# Nanobody variants against a Phascolarctobacterium helix-turn-helix regulator

The target was a helix-turn-helix transcriptional regulator from Phascolarctobacterium.

Target sequence: MDKERTLMAQLIGEYIVSTRRDKHIRQYALAARADIPQRTLRTLEKGEVDISVYQLSRIVRALDEDMQSFWEELQKDMKVRE

Starting nanobody (VHH), numbered sequentially along the chain: EVQLVESGGGLVQPGGSLRLSCAASGFRFRIASMSWVRQAPGKGLEWVATINPFGDDIDYVDSVKGRFTISRDNAKKSLYLQMNSLRAEDTAVYYCAKVLRKNRQIVSRGQGTLVTVSS

Backbone model:
């Protein structure tokens, strides 16, 4: 229950950080592109809070990534752990 | 499917060197944090080294510092462990693992490659 939510939040945060760094996008720039406060993006990147579907969609779009591919990779990581 | 296939293990004398390789597929290797972990016969899993996606945040267990070097080639989707000055206590099955950078929690790992350090 909380373990799965925590893992998902951590995986999402790591994907955001790694993807934006791979594309040379700083945290403040991503926050601006996604129209969310930088402090909100910081906590999401640390995996400290749950992300809403709306926040995720804005961030993935701001990263110029495909939402379906992002979600499929996340689900693989959730399943393989078991 | 996530696949991690380790290779390069074998029998080596104390003081020798060995280079382990890990071929990764089924996930975006270039944005994943990766670790080597090992399991000595009859013992639990021990973390050895971690490297972030960009190669600029690397850490090792104290017992291997200065002897082992973790590296990665994102174009080849490969993770490496250069092991120098090997000791008998380095004998273990070595696993390549996809991990969370924050706490090194294993997300997935391969089946391992055996390293035996023995006269």
């Amino acid at each position: 229950m909380d373990k799965e939510r925590t893992l998902m939040a951590q995986l999402i945060g790591e994907y955001i950080v790694s993807t934006r760094r791979d594309k040379h996008i700083r945290q403040y720039a991503l926050a601006a592109r996604a129209d969310i406060p930088q402090r909100t993006l910081r906590t999401l990147e640390k995996g400290e809070v749950d992300i809403s579907v709306y926040q995720l969609s804005r961030i993935v779009r701001a990263l110029d990534e495909d939402m379906q591919s992002f979600w499929e990779e996340l689900q693989k990581d959730m399943k393989v752990r078991e | 499917e996530v696949q991690l296939v380790e290779s390069g293990g074998g029998l080596v004398q104390p003081g020798g060197s060995l280079r382990l390789s890990c071929a990764a597929s089924g996930f975006r290797f270039r944005i994943a944090s990766m670790s080597w972990v090992r399991q000595a016969p009859g013992k639990g899993l021990e973390w050895v080294a971690t490297i972030n996606p960009f190669g600029d945040d690397i850490d090792y267990v104290d017992s291997v510092k200065g002897r082992f070097t973790i590296s990665r080639d994102n174009a080849k989707k490969s993770l490496y462990l250069q092991m120098n000055s090997l000791r008998a206590e380095d004998t273990a099955v070595y696993y390549c693992a996809k991990v969370l950078r924050k706490n090194r929690q294993i997300v997935s790992r391969g089946q391992g490659t055996l390293v035996t350090v023995s006269s």

All structures and all changes in binding described here were computed, and none was checked by experiment.

## The CDR3 and CDR1 loops

Trial 1 made the substitution K102E in the binder's CDR3, and predicted binding was essentially unchanged. K102 had hydrogen-bonded through its backbone to target E14 and had also bonded to the backbone of target K46. The glutamate held no lasting contact. Nearby, binder R101 gained a salt bridge to target E14, while binder L100 stopped packing against that residue. The new bridge may have offset the losses. The starting design remained the incumbent.

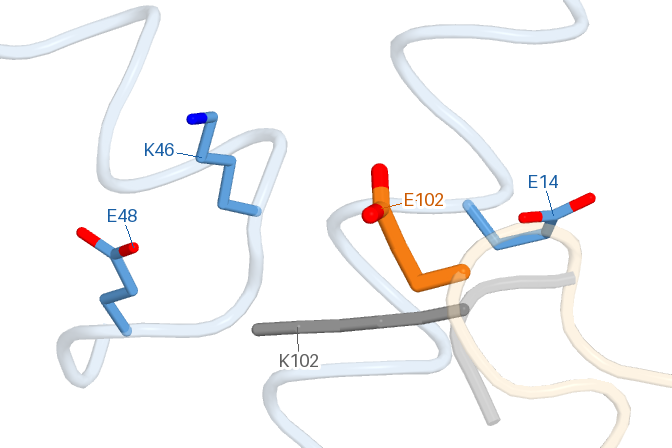
K102E beside target E14, K46 and E48, with the old side chain in gray, the new one in orange and target residues in blue. The close-ups each come from a single predicted structure, whose polar contacts are dashed; the text goes by what most predictions agree on, which may be fewer bonds.

In trial 2, F27R in CDR1 was computed to be unfavorable and was not kept. F27 had only grazed target E73, and the variant could not be placed reliably on the target. So slight a contact does not explain the result, although the phenylalanine may have helped to shape the loop.

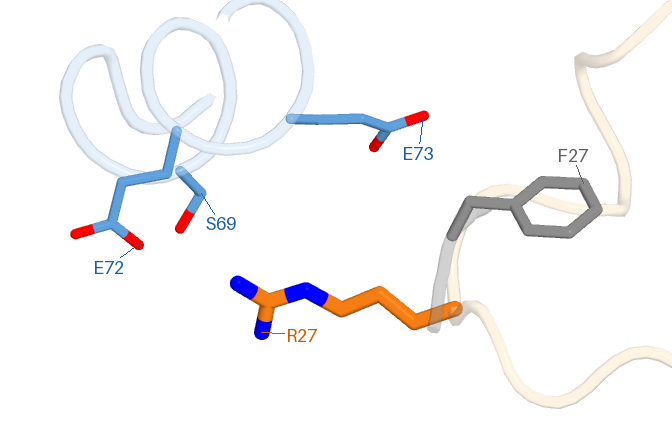
F27R laid onto the earlier design's pose, near target S69, E72 and E73.

Trial 3 put L100N into CDR3, a predicted loss that left the incumbent in place. The leucine had rested against L7, Q10, L11 and E14 on a target helix, whereas the asparagine variant had no dependable bound model. Asparagine is similar in size but polar, and probably suited this patch of leucines and side-chain carbons less well.

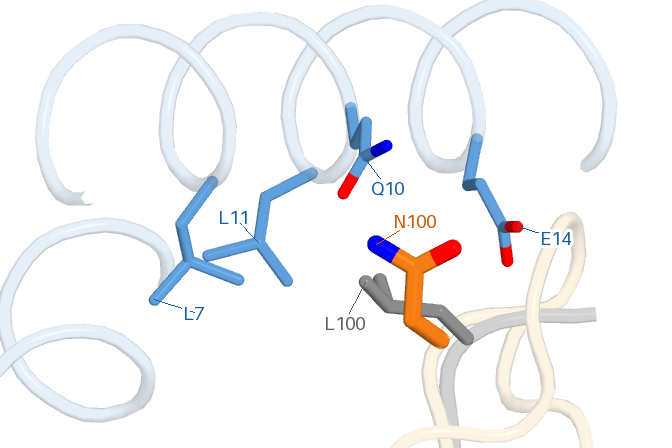
L100N laid onto the earlier design's pose, with target L7, Q10, L11 and E14.

The K102Y variant of trial 4 was predicted to bind more weakly and was set aside. Its placement was too uncertain to show what became of the lysine's hydrogen bonds with target E14 and K46. Since glutamate had given up those bonds at no predicted cost, the bulk of the aromatic ring was the likelier problem.

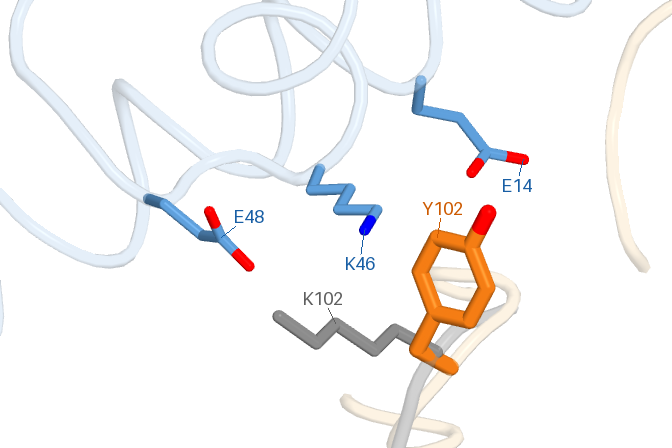
K102Y with target E14, K46 and E48.

Trial 5 combined G26Y and R28M in CDR1, a pair that was expected to hurt and was dropped. G26 had brushed target K76, while R28 had formed salt bridges with target E65 and E73 and packed against the latter. No trustworthy complex emerged for the variant. Methionine cannot pair with those acids, and tyrosine restricts a backbone more than glycine does, so either substitution could have been responsible.

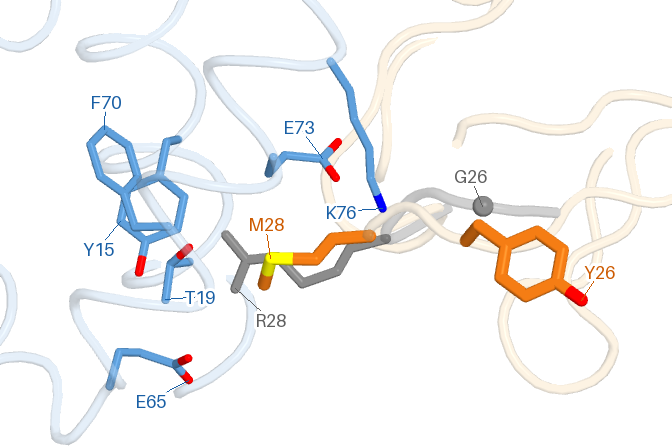
R28M and G26Y among target residues including E65, E73 and K76.

Trial 6 paired K102G with Q105L in CDR3 and was predicted to be tolerated, without displacing the incumbent. Glycine kept none of the lysine's bonds to target E14 and K46. Binder Q105 had lain at the fringe of target L7 and Q10, and leucine likewise only skimmed L7. Again, the contacts of binder K102 appeared dispensable.

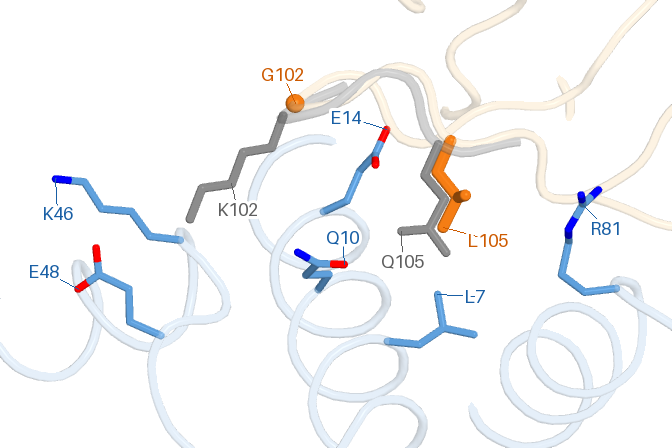
K102G and Q105L with target residues including L7, Q10, E14 and K46.

## Around the target's acidic E65, E73 and D77

In trial 7, P53Y in CDR2 and K98N in CDR3 together gave a predicted loss, and neither was retained. P53 had made only glancing contact with target S18, but K98 had formed a salt bridge with target D77. The variant's binding mode was unresolved. Removing the positive charge was a plausible cause, though exchanging a rigid proline for a large aromatic residue could also have disturbed CDR2.

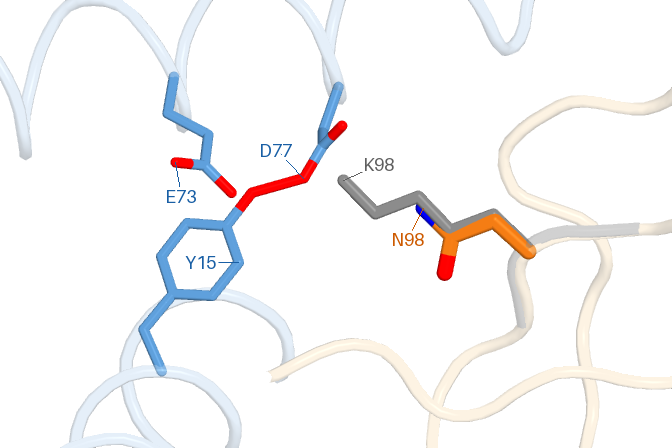
K98N laid onto the earlier design's pose, near target Y15, E73 and D77.

Trial 8 tested R28K in CDR1, and the variant was predicted to bind more tightly. Lysine preserved the salt bridge to target E65 and the packing against target E73, while a backbone hydrogen bond replaced the salt bridge to E73. Elsewhere, binder K98 gained packing against target D77, and binder S108 lost its packing against target V80. The smaller charged group may have let the loop settle better among the acids. This variant became the incumbent.

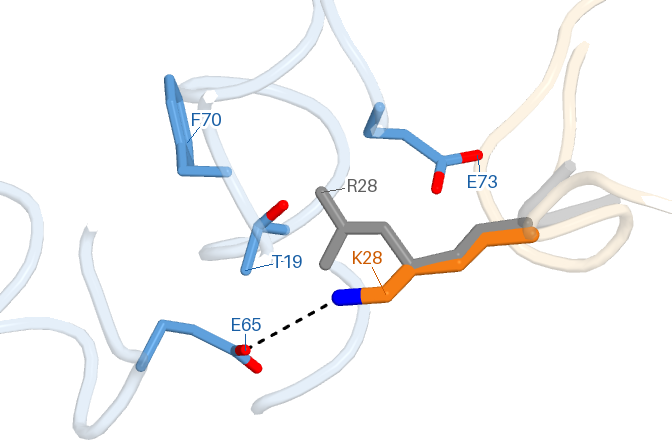
R28K with target T19, E65, F70 and E73.

## The target helix from Q10 to D22

Trial 9 introduced L100Y, which was computed to be strongly unfavorable and was discarded. In the incumbent, the leucine lay against target Q10, L11 and E14, but with tyrosine no convincing arrangement was found. Taken with L100N, this suggested a site that needed a nonpolar side chain of moderate size and accommodated neither an amide nor a large phenolic ring.

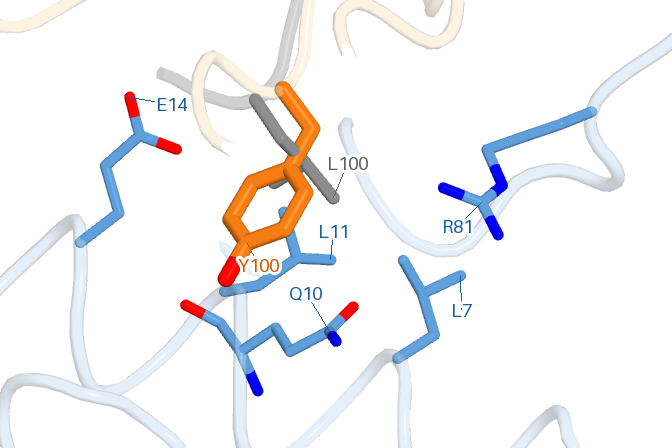
L100Y with target L7, Q10, L11, E14 and R81.

Trial 10 made R30S in CDR1 and K102T in CDR3, and the combination was predicted to be damaging. R30 had packed against target D22 and formed a salt bridge with it, whereas the short, neutral serine made no persistent contact. Threonine only brushed target Q10, E14 and K46. Binder R101 gained a salt bridge to target E14 and packing against E14 and V17, while binder L100 lost its packing against E14. Because position 102 had tolerated glutamate and glycine, R30S was the likelier cause, though it was not tested alone. The incumbent stood.

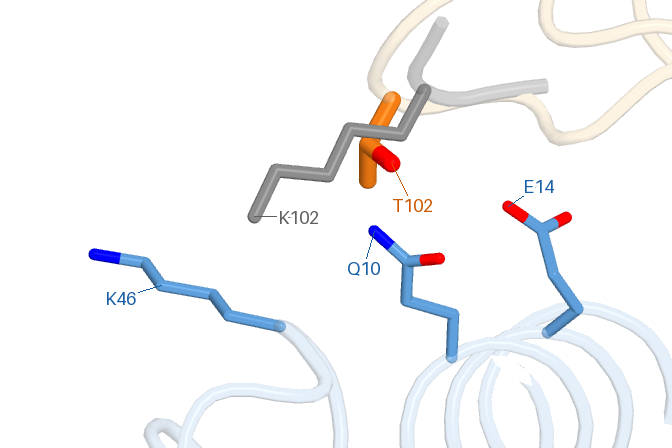
K102T with target Q10, E14 and K46.

In trial 11, R101Q in CDR3 produced a predicted gain. Arginine and glutamine both hydrogen-bonded to target E14 through the binder's backbone, so the contacts did not explain the difference. Such a bond needs no particular side-chain charge, and the incumbent's arginine had no salt bridge to lose despite the acid nearby. R101Q was carried forward with R28K.

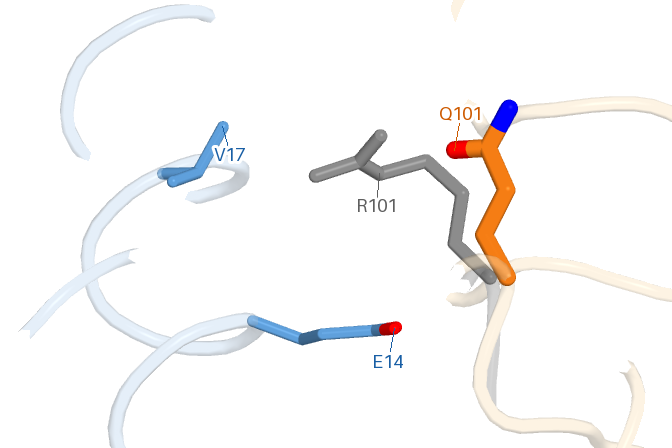
R101Q with target E14 and V17.

Trial 12 placed F54Y in CDR2, and this variant was predicted to bind much more weakly. Phenylalanine had packed against target S18, R21 and D22. Tyrosine still lay against R21 and D22, but traded the packing at S18 for a hydrogen bond to that residue's backbone. The new bond may not have repaid the cost of stripping water from the hydroxyl or shifting the ring. The incumbent kept F54.

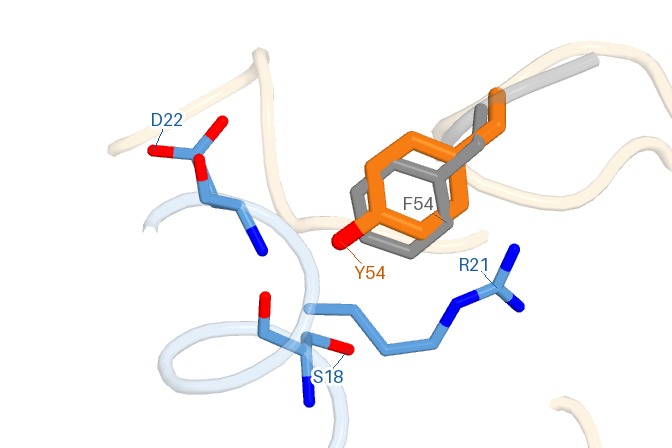
F54Y with target S18, R21 and D22.

Trial 13, I31A in CDR1, was a large predicted loss and was rejected. The isoleucine had nestled against target Y15, S18 and D22, with its backbone hydrogen-bonded to S18. The alanine variant could not be positioned with any certainty. Alanine offers the same backbone groups, so the loss probably came from removing the branched hydrocarbon that spanned successive turns of the target helix.

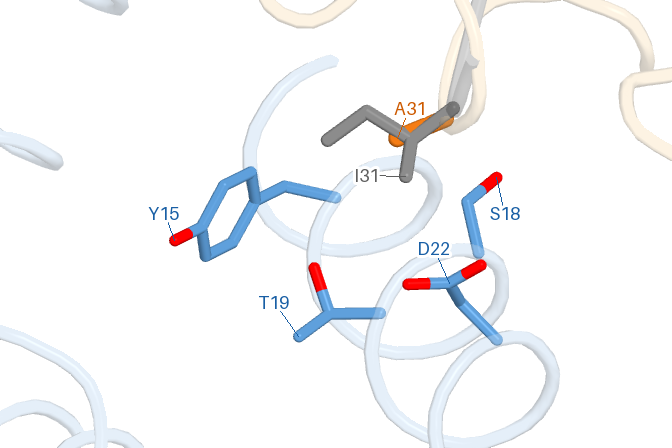
I31A with target Y15, S18, T19 and D22.

## The CDR3 flank and the target's C-terminal region

Trial 14 combined N52P in CDR2 with S108Y in CDR3 and was expected to hurt. N52 had scarcely reached target R21, and proline made no stable contact. S108 had only grazed target V80, whereas tyrosine packed against target K76, D77 and V80 and hydrogen-bonded to D77, including its backbone. Binder I106 also gained a backbone hydrogen bond to target R81. However, binder K28 lost its backbone bond to target E73, and binder I31 and K98 lost packing against target Y15 and D77, respectively. The added contacts apparently did not make up for disturbing established ones, and the incumbent was unchanged.

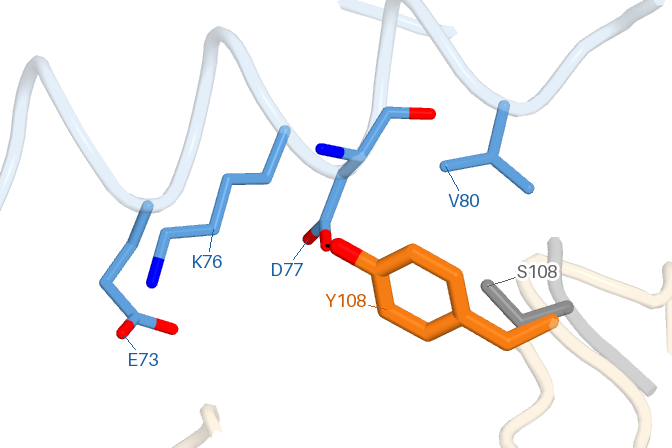
S108Y with target E73, K76, D77 and V80.

In trial 15, S108Y was paired with F27Y in CDR1, and the result was computed to be about neutral. Position 27 stayed peripheral, with phenylalanine lightly touching target E73 and K76 and tyrosine only E73. Binder Y108 packed against target K76 and D77 and hydrogen-bonded to both, while binder K98 again lost its packing against D77. The comparison pointed toward N52P as the liability in trial 14, although S108Y was never tested alone. Neither substitution was adopted.

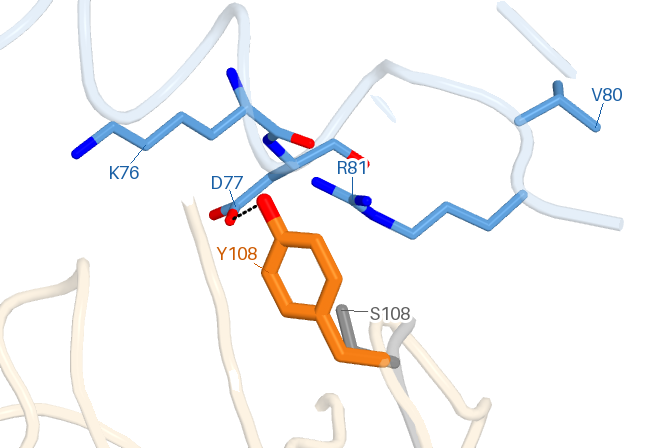
S108Y with target K76, D77, V80 and R81.

Trial 16 made Q105G and V107L in CDR3, a pair predicted to be advantageous. Q105 had made only marginal contact with target L7, Q10 and R81, and glycine made none that persisted. V107 had packed against target D77, and the longer leucine kept that contact while also reaching target L11. This added hydrophobic packing was a plausible source of the gain, but glycine may also have eased the loop's conformation. Both substitutions entered the incumbent.

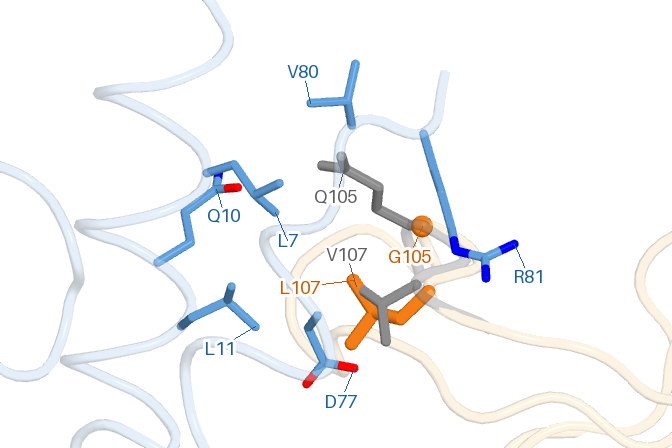
V107L and Q105G with target residues including L7, Q10, L11 and D77.

## The CDR1 and CDR2 contacts

Trial 17 combined K28R in CDR1 with F54W in CDR2 and was predicted to be severely damaging. Arginine retained the salt bridge to target E65 but lost the lysine's packing and backbone bond at target E73. Tryptophan lay against target S18 and R21 but no longer against D22. Binder I31 and K98 also lost packing against target Y15 and D77, respectively. Trial 8 had already favored lysine over arginine, and the larger indole ring may have added a poor fit, but their shares could not be separated. The incumbent was retained.

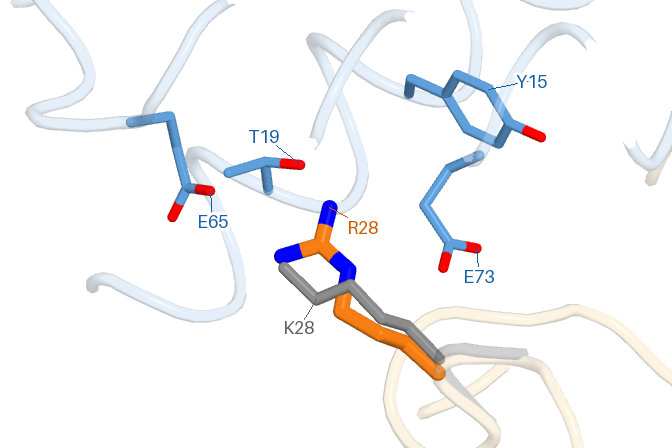
K28R with target Y15, T19, E65 and E73.

## The whole interface

The best design was the incumbent from trial 16, carrying R28K, R101Q, Q105G and V107L. It was predicted to bind far more tightly than the starting nanobody, and its interface was modelled with confidence.

Final sequence: EVQLVESGGGLVQPGGSLRLSCAASGFKFRIASMSWVRQAPGKGLEWVATINPFGDDIDYVDSVKGRFTISRDNAKKSLYLQMNSLRAEDTAVYYCAKVLQKNRGILSRGQGTLVTVSS

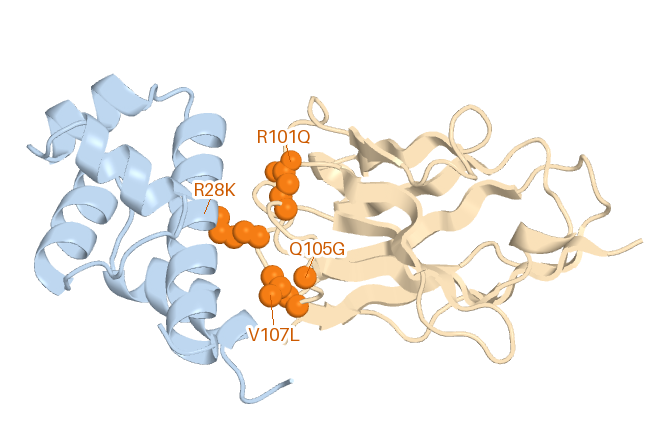
The whole final complex, with the target in pale blue, the binder in pale orange and side chains that differ from the start as orange spheres.

The predictions favored closely fitted nonpolar side chains along the target helix from Q10 to D22. These were binder L100 against target Q10, L11 and E14, binder I31 against target Y15, S18 and D22, and binder F54 against target S18, R21 and D22. A single substitution at any of these positions was enough to cause a large predicted loss. Leucine at binder position 107, touching target L11 and D77, was favored together with glycine at 105.

Around this packing, the models favored complementary charges. Binder K28 paired with target E65, and lysine was preferred to arginine there. Binder R30 and K98 paired with target D22 and D77, respectively, though the evidence for keeping them came from double substitutions. Binder D56 paired with target R21 and was never varied. Binder positions 101 and 102 met target E14 through their backbones and needed no positive charge, with glutamine preferred to arginine at 101.

The predictions argued against shrinking binder I31, adding polarity or bulk at F54 or L100, and placing arginine at 27 or tyrosine at 102. They also gave no reward for the extra contacts of binder Y108, which came at the expense of existing ones. Overall, they favored a binder that preserved its snug nonpolar fit on the helix and kept its charged side chains paired with opposite charges on the target.